# Nanobody variants against molybdenum cofactor biosynthesis protein B

The target is bacterial molybdenum cofactor biosynthesis protein B. The nanobody's site on it combines helices, strands and loops, with both charged and hydrophobic side chains. All structures and outcomes here are computed rather than measured, with binding judged from the modelled interfaces.

Target sequence: MIKAAVITISDKGSRGEREDKSGAVIKEKLSHIKAQVVAYDIVPDERDVIAKKLKSFADKANLILTTGGTGVSPRDVTPEATRDVIEKELPGFSEVMRLESFKVTPRAIGSRAVAGIYKDTLIINLPGSPKGVSECLETVLSAIPHTLDLIKGDVVDCGKDIK

Starting nanobody: QLQLVETGGGLVKPGGSLRLSCVVSGFSISTSKMAWVRQAPGKELEWVSTIDPSDGIAYYEDSVRGRFTISTDNAKNTLYLQMSSLKPEDTAVYYCARLIIDVLLYYGRYDPWGQGTQVTVSS

In silico complex, binder last:
Amino acid sequence: MIKAAVITISDKGSRGEREDKSGAVIKEKLSHIKAQVVAYDIVPDERDVIAKKLKSFADKANLILTTGGTGVSPRDVTPEATRDVIEKELPGFSEVMRLESFKVTPRAIGSRAVAGIYKDTLIINLPGSPKGVSECLETVLSAIPHTLDLIKGDVVDCGKDIK
Amino acid sequence: QLQLVETGGGLVKPGGSLRLSCVVSGFSISTSKMAWVRQAPGKELEWVSTIDPSDGIAYYEDSVRGRFTISTDNAKNTLYLQMSSLKPEDTAVYYCARLIIDVLLYYGRYDPWGQGTQVTVSS
Repeated sequence: MIKAAVITISDKGSRGEREDKSGAVIKEKLSHIKAQVVAYDIVPDERDVIAKKLKSFADKANLILTTGGTGVSPRDVTPEATRDVIEKELPGFSEVMRLESFKVTPRAIGSRAVAGIYKDTLIINLPGSPKGVSECLETVLSAIPHTLDLIKGDVVDCGKDIK
Repeated sequence: QLQLVETGGGLVKPGGSLRLSCVVSGFSISTSKMAWVRQAPGKELEWVSTIDPSDGIAYYEDSVRGRFTISTDNAKNTLYLQMSSLKPEDTAVYYCARLIIDVLLYYGRYDPWGQGTQVTVSS
């Protein structure tokens, strides 16, 4: 079962000053792979806060999707916080998302999104805008279930191959 | 019946310290994000600090970082704001509030609010 957590990284959102439309888009897209959102939070663009939330939600979920803080502005630190936490980077996720997004907009070249593994949890950084979230998540969505099976070591045929 | 009661405000000289308290009844602060928000005379409400007691994560508005510390005492169901190195710009009514992360509407909102306590920083 895919248990997903969503973390919105937004200074204004974390203070109750902004609606988070990207979280709703993520929830809608996740229904297509039968993932259940089991945790949600909005946190500020602060590296140590993001890293602590990633670790906290990894206890509840096997998939964590972040939205926001992946650009080049001084407050954008989600990739750094994610690298502080992950044990294995999965560069293919972020590479394909940037490549496909670049076909839509040249601003995608500025994305510093990261994906990786912490314990048994897959963490993927998504852009902050609802449109960017929809496009990037759509690009990688079908790869998520199999990746989670591999992380768990739950390749059903491993034992059969040994026979 | 939810109630938040702030105390600890007063008059203090620049460079001084105060500790604000917010006694909560009707819900447990151990399961809720709690915040301090202030309003200076003639100004809009300004967020000061938030704490999530479930994981101990606290964060602060830039102008108070390093001077103010938010904390909780779960046994007393009480939120605190320790203020040091106070400046005239910190003069405001200080409110405590519960921050609800609304998973249906995907945003944060404050409910309930306290009545506020006055802090005046003046020579």

Numbering runs sequentially along each chain, without an antibody scheme. On the target, strand residues Tyr40, Asp41 and Ile42 are flanked by helical residues such as Arg15, Lys27 and Lys53. Each round alters the incumbent, the best design so far, beginning with the starting nanobody.

1. Y59F with I101T gives a much lower predicted affinity. In the incumbent, CDR2 Tyr59 rests against target Ser14 and Pro44, while CDR3 Ile101 covers target Tyr40 and Ile42. The variant cannot be placed reliably, so the cost could come from removing a hydroxyl at 59, adding polarity at 101, or both.

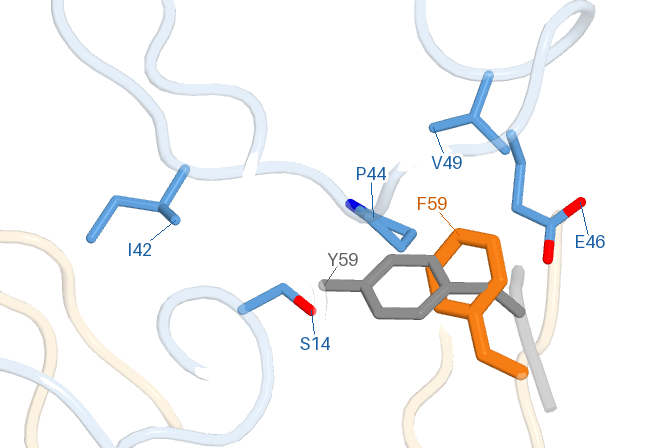
Y59F near target Ser14 and Pro44, with the old side chain gray, the new one orange and target residues blue. Dashes in these pictures mark polar contacts in a single prediction; only those that persist from model to model count as bonds in the text.

2. Y106F and Y110E together are predicted to be very harmful. Binder Tyr106 lies across target Gly23, Ala24, Lys27 and Tyr40 and shares a backbone hydrogen bond with target Asp20. Binder Tyr110 leans on target Arg15 and hydrogen-bonds to its backbone. Glutamate might seem a natural partner for arginine, but no dependable pose emerges.

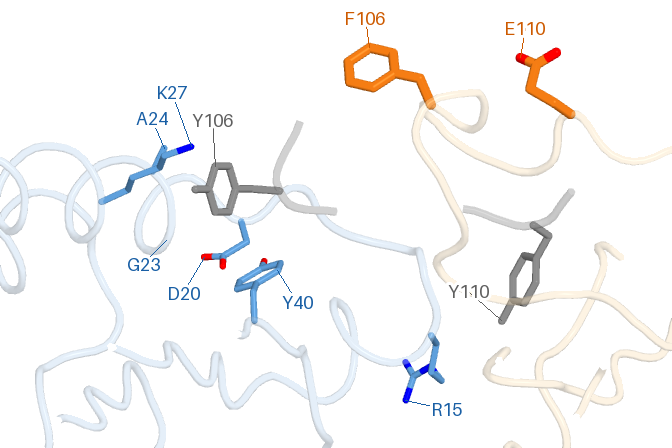
Y106F and Y110E laid onto the earlier pose, beside target Arg15, Asp20 and Tyr40.

3. With I101P and Y106W, predicted affinity is lower. Both binder positions originally touch target Tyr40. Proline may distort CDR3 and tryptophan may be too bulky, but the variant's placement is too uncertain to tell.

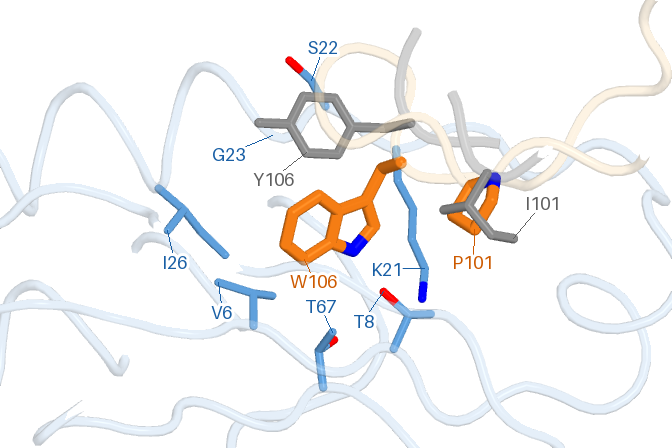
Y106W and I101P with target Val6, Gly23 and Ile26.

4. Y110N alone is predicted to be harmless, though without gain, so the incumbent stays. Binder Asn110 gives up target Arg15 and the pose shifts: CDR3 loses contacts with target Asp20, Tyr40 and Ile42, while CDR2 gains them with target Val49 and Ser56. These changes may offset one another.

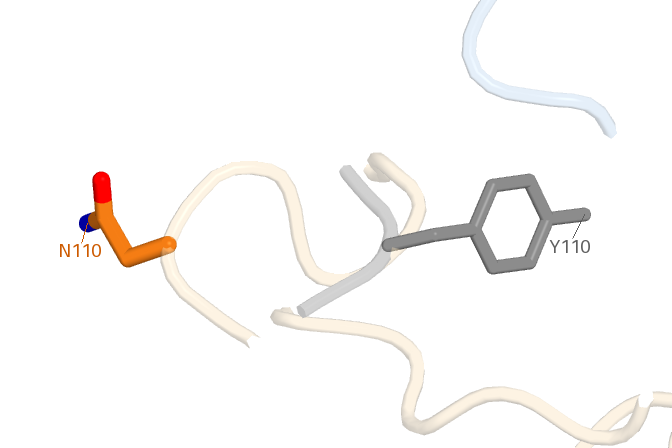
Y110N, with the old binder laid onto the new pose and no target residue near enough to draw.

5. The pair G108R and R109Y is predicted to be harmful. Binder Gly108 only brushes target Gly13, Gly16 and Ile42, and binder Arg109 has no consistent partner. There may be too little room for arginine at 108, although no trustworthy pose is available to check.

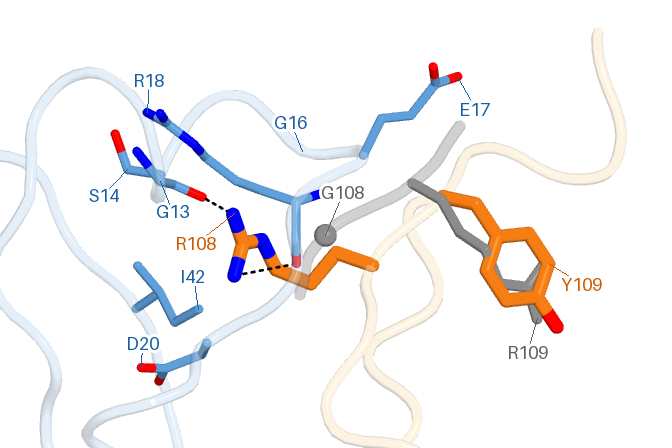
G108R and R109Y near target Gly13, Gly16 and Ile42.

6. After I57D and Y106R, predicted affinity is far lower. Binder Ile57 normally sits against target Val49 and Lys52, and binder Tyr106 against target Lys27 and its neighbours. Both replacements put charge into packing positions, with arginine possibly repelling Lys27, but the model settles on no clear arrangement.

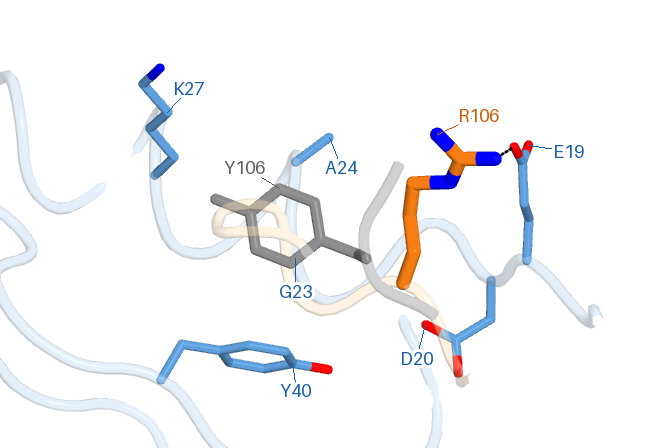
Y106R beside target Asp20, Lys27 and Tyr40.

7. I101R by itself lowers predicted affinity. Binder Arg101 still touches target Ile42 and adds a hydrogen bond to the target Gly13 backbone, but leaves target Tyr40. Elsewhere, binder Tyr110 loses its packing against target Arg15, while binder Asp55 picks up target Ser56. The new polar contacts apparently do not repay the lost packing.

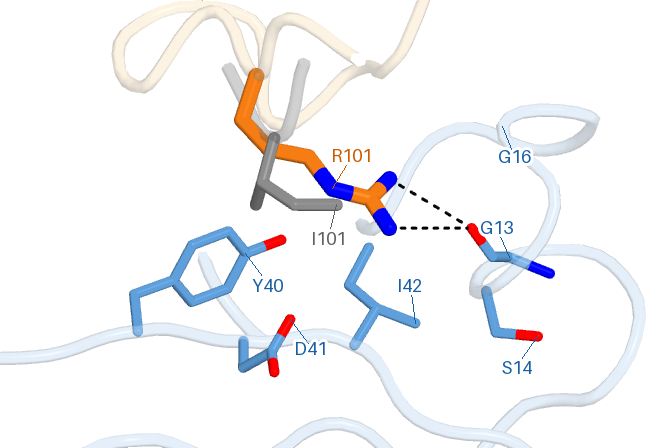
I101R among target Gly13, Tyr40 and Ile42.

8. Combining Y59M and I101Y is predicted to be strongly harmful. The binder loses the ring that meets target Ser14 and Pro44 and gains one where isoleucine meets target Tyr40 and Ile42. No reliable pose results, and the two effects cannot be separated.

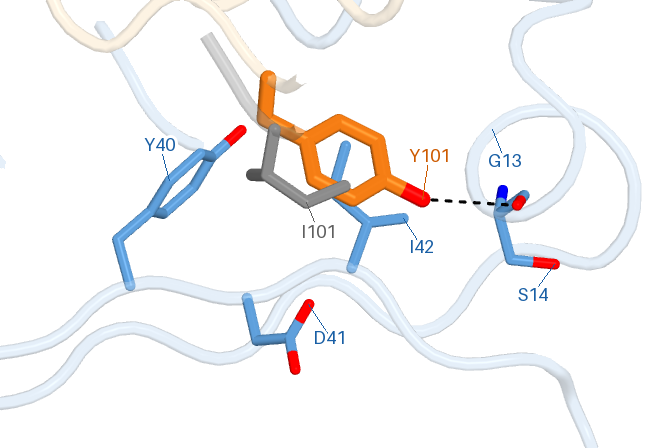
I101Y beside target Tyr40, Asp41 and Ile42.

9. L105D and Y107H leave predicted affinity about the same, and neither is kept. Binder position 105 has no lasting target contact before or after, and histidine at 107 lies against target Glu19 as tyrosine does. Preserving these contacts probably explains the tolerance.

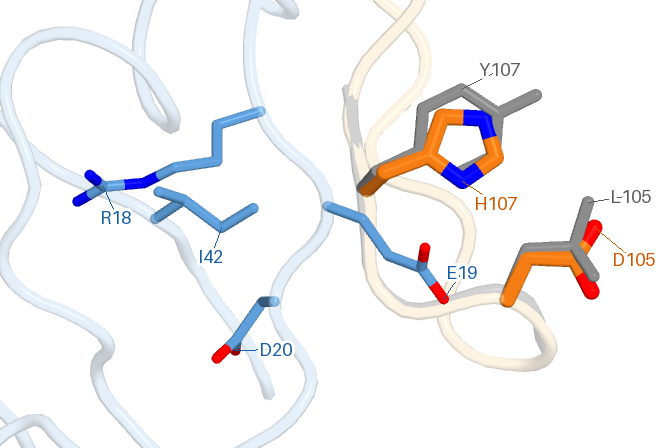
Y107H and L105D near target Arg18, Glu19 and Asp20.

10. For I57Y with G108H, predicted affinity is lower. Both enlarge the binder, one beside target Val49 and Lys52, the other beside target Gly13 and Gly16. Crowding is plausible, as in round 5, but the variant's position on the target remains unresolved.

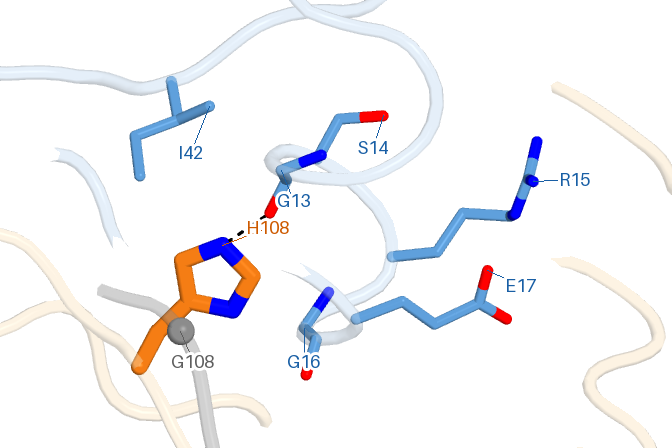
G108H near target Gly13, Gly16 and Ile42.

11. V103I and L104D are predicted to be helpful, and this variant becomes the incumbent. Binder Ile103 keeps valine's contact with target Tyr40. Binder Asp104 forms a salt bridge with target Lys27, where leucine had no steady partner. The new charge pair is a likely contributor, although neither replacement is tested alone.

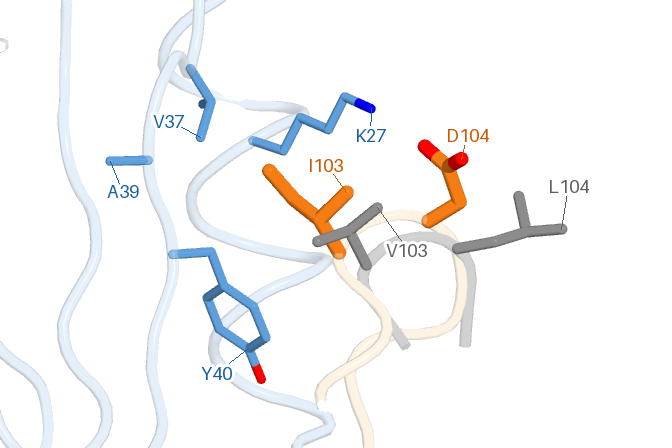
V103I and L104D beside target Lys27 and Tyr40.

12. Together, I101V and G108A are predicted to be harmless but no better, leaving the incumbent in place. Binder Val101 retains target Tyr40 and Ile42 and also meets Asp41, while binder Ala108, like glycine, only grazes the target. These modest changes in size seem to preserve the fit.

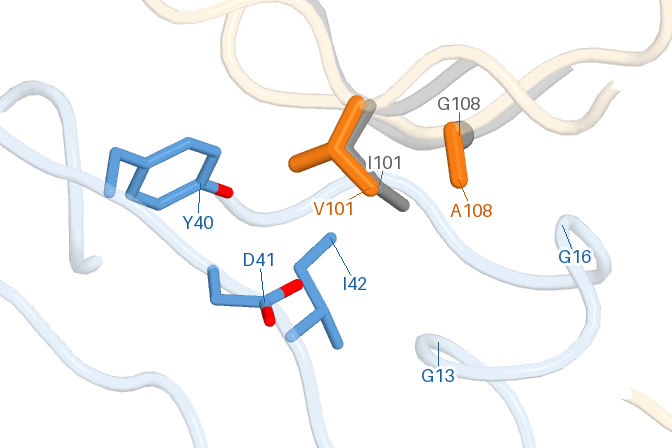
I101V and G108A with target Gly16, Tyr40 and Ile42.

13. Y59E plus D104W makes predicted affinity much lower, with no convincing pose. Tryptophan cannot reproduce the salt bridge to target Lys27. Glutamate replaces the ring against target Ser14 and Pro44 and may also be repelled by nearby target Glu46. Either change could be responsible.

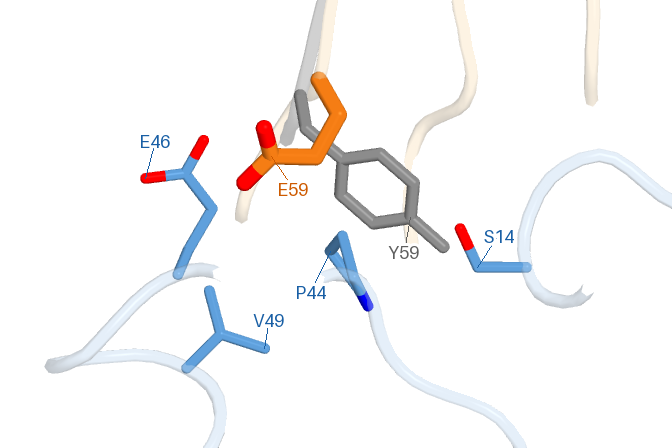
Y59E near target Ser14, Pro44 and Glu46.

14. With the single replacement Y107P, predicted affinity is much higher, giving a new incumbent. Whereas binder Tyr107 rests on target Glu19, Pro107 meets target Tyr40 and makes a backbone hydrogen bond with target Asp20. Binder Leu99 and Tyr110 gain contacts with target Ser14 and Gly16, respectively. In CDR2, Asp55 gains a salt bridge to target Lys52, while Ile57 leaves that lysine and Asp52 loses its bridge to target Lys53. Proline restricts the backbone and may hold CDR3 in a shape that suits the site.

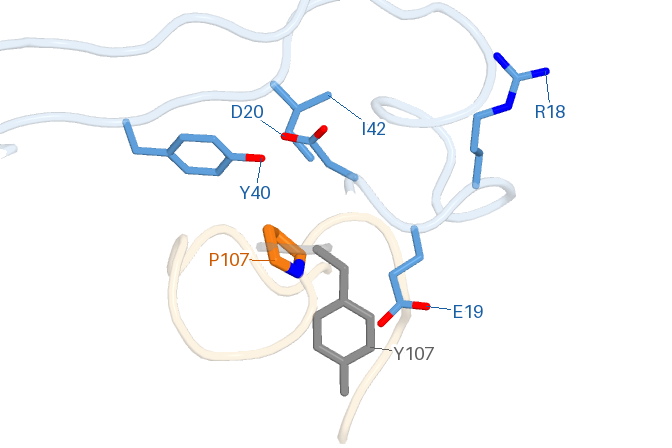
Y107P beside target Glu19, Asp20 and Tyr40.

15. I103T and D104E are predicted to be very harmful. In the incumbent, binder Ile103 now nestles among target Val6, Gly23, Lys27 and Tyr40; threonine keeps only Tyr40. Binder Glu104 loses the Lys27 salt bridge despite retaining the charge. The pose shifts, breaking binder Pro107's bond to target Asp20, and CDR2's new bridges to target Lys53 evidently do not compensate. Even similar side chains need not be interchangeable.

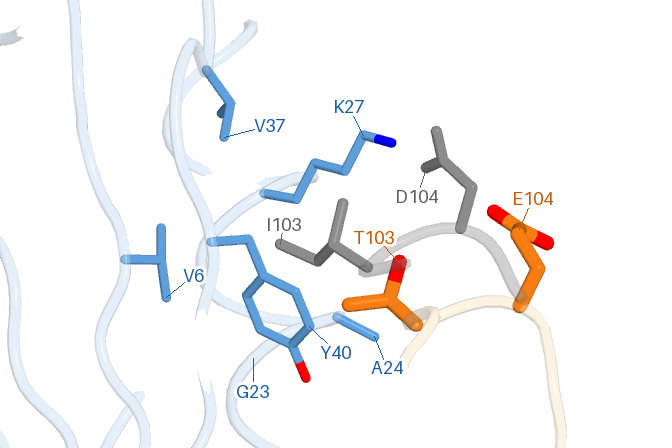
I103T and D104E with target Val6, Lys27 and Tyr40.

16. P53G with G108A raises predicted affinity, and both join the incumbent. Binder position 53 has no stable target contact either way, and Ala108 skims only target Gly16, so local contacts do not explain the gain. Elsewhere, binder Lys33 packs against target Asp41, and binder Asp52 and Asp55 bridge to target Lys53. The links from binder Asp55, Leu99 and Pro107 to target Lys52, Ser14 and Asp20, respectively, disappear. The loops may be settling differently.

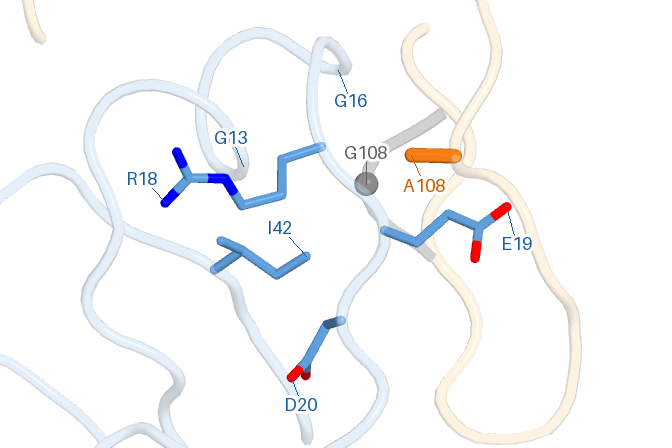
G108A near target Gly13, Gly16 and Glu19.

17. I103Y is predicted to be harmful. Binder Tyr103 keeps target Gly23, Lys27 and Tyr40 but loses Val6. Binder Ile101 also parts from target Asp41, and binder Tyr106 from target Glu19. A broad ring seems to fit this recess less well than branched isoleucine.

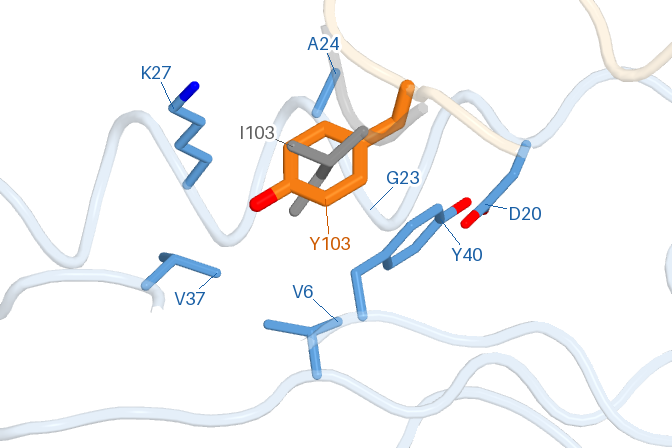
I103Y among target Val6, Gly23, Lys27 and Tyr40.

The best design overall comes from round 16 and carries P53G, V103I, L104D, Y107P and G108A. Its predicted affinity is far higher than the starting nanobody's, and its interface is modelled with confidence.

Final nanobody: QLQLVETGGGLVKPGGSLRLSCVVSGFSISTSKMAWVRQAPGKELEWVSTIDGSDGIAYYEDSVRGRFTISTDNAKNTLYLQMSSLKPEDTAVYYCARLIIDIDLYPARYDPWGQGTQVTVSS

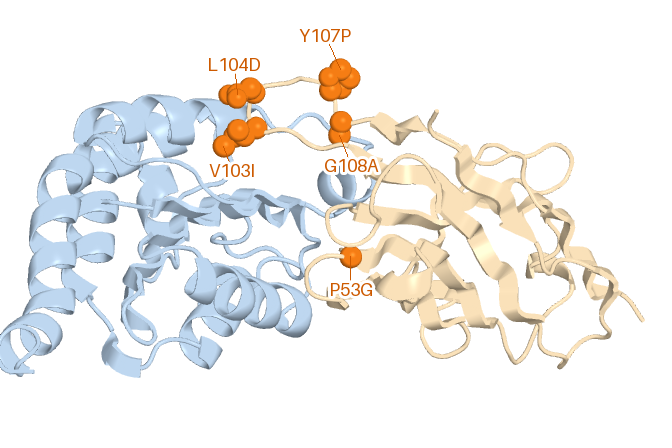
The final complex, with the target pale blue, the binder pale orange and side chains that differ from the start as orange spheres.

Against this target, the predictions favor branched hydrophobic side chains in CDR3: isoleucine or valine at 101 against target Asp41 and Ile42, and isoleucine at 103 among target Val6, Gly23, Lys27 and Tyr40. They also favor aspartate at 104, paired with target Lys27, and proline at 107, the clearest single improvement. Binder positions 105 and 110 appear more tolerant.

Outside CDR3, the favored interface matches charges: binder Lys33 with target Asp41, binder Asp52 and Asp55 with target Lys53, and binder Arg65 with target Glu46, although no round replaces these residues. Binder Ile57 adds packing against target Lys52 and Lys53, binder Tyr59 against target Ser14, Pro44 and Val49, and binder Trp47 against target Arg15. Small residues at binder positions 53 and 108 are favored together.

In the binder, the predictions argue against arginine at 101 and tyrosine at 103. With less certainty, because the evidence comes from paired replacements, they also discourage bulk at 108, a small polar residue at 103, and replacing Ile57, Tyr59, Asp104 or Tyr106.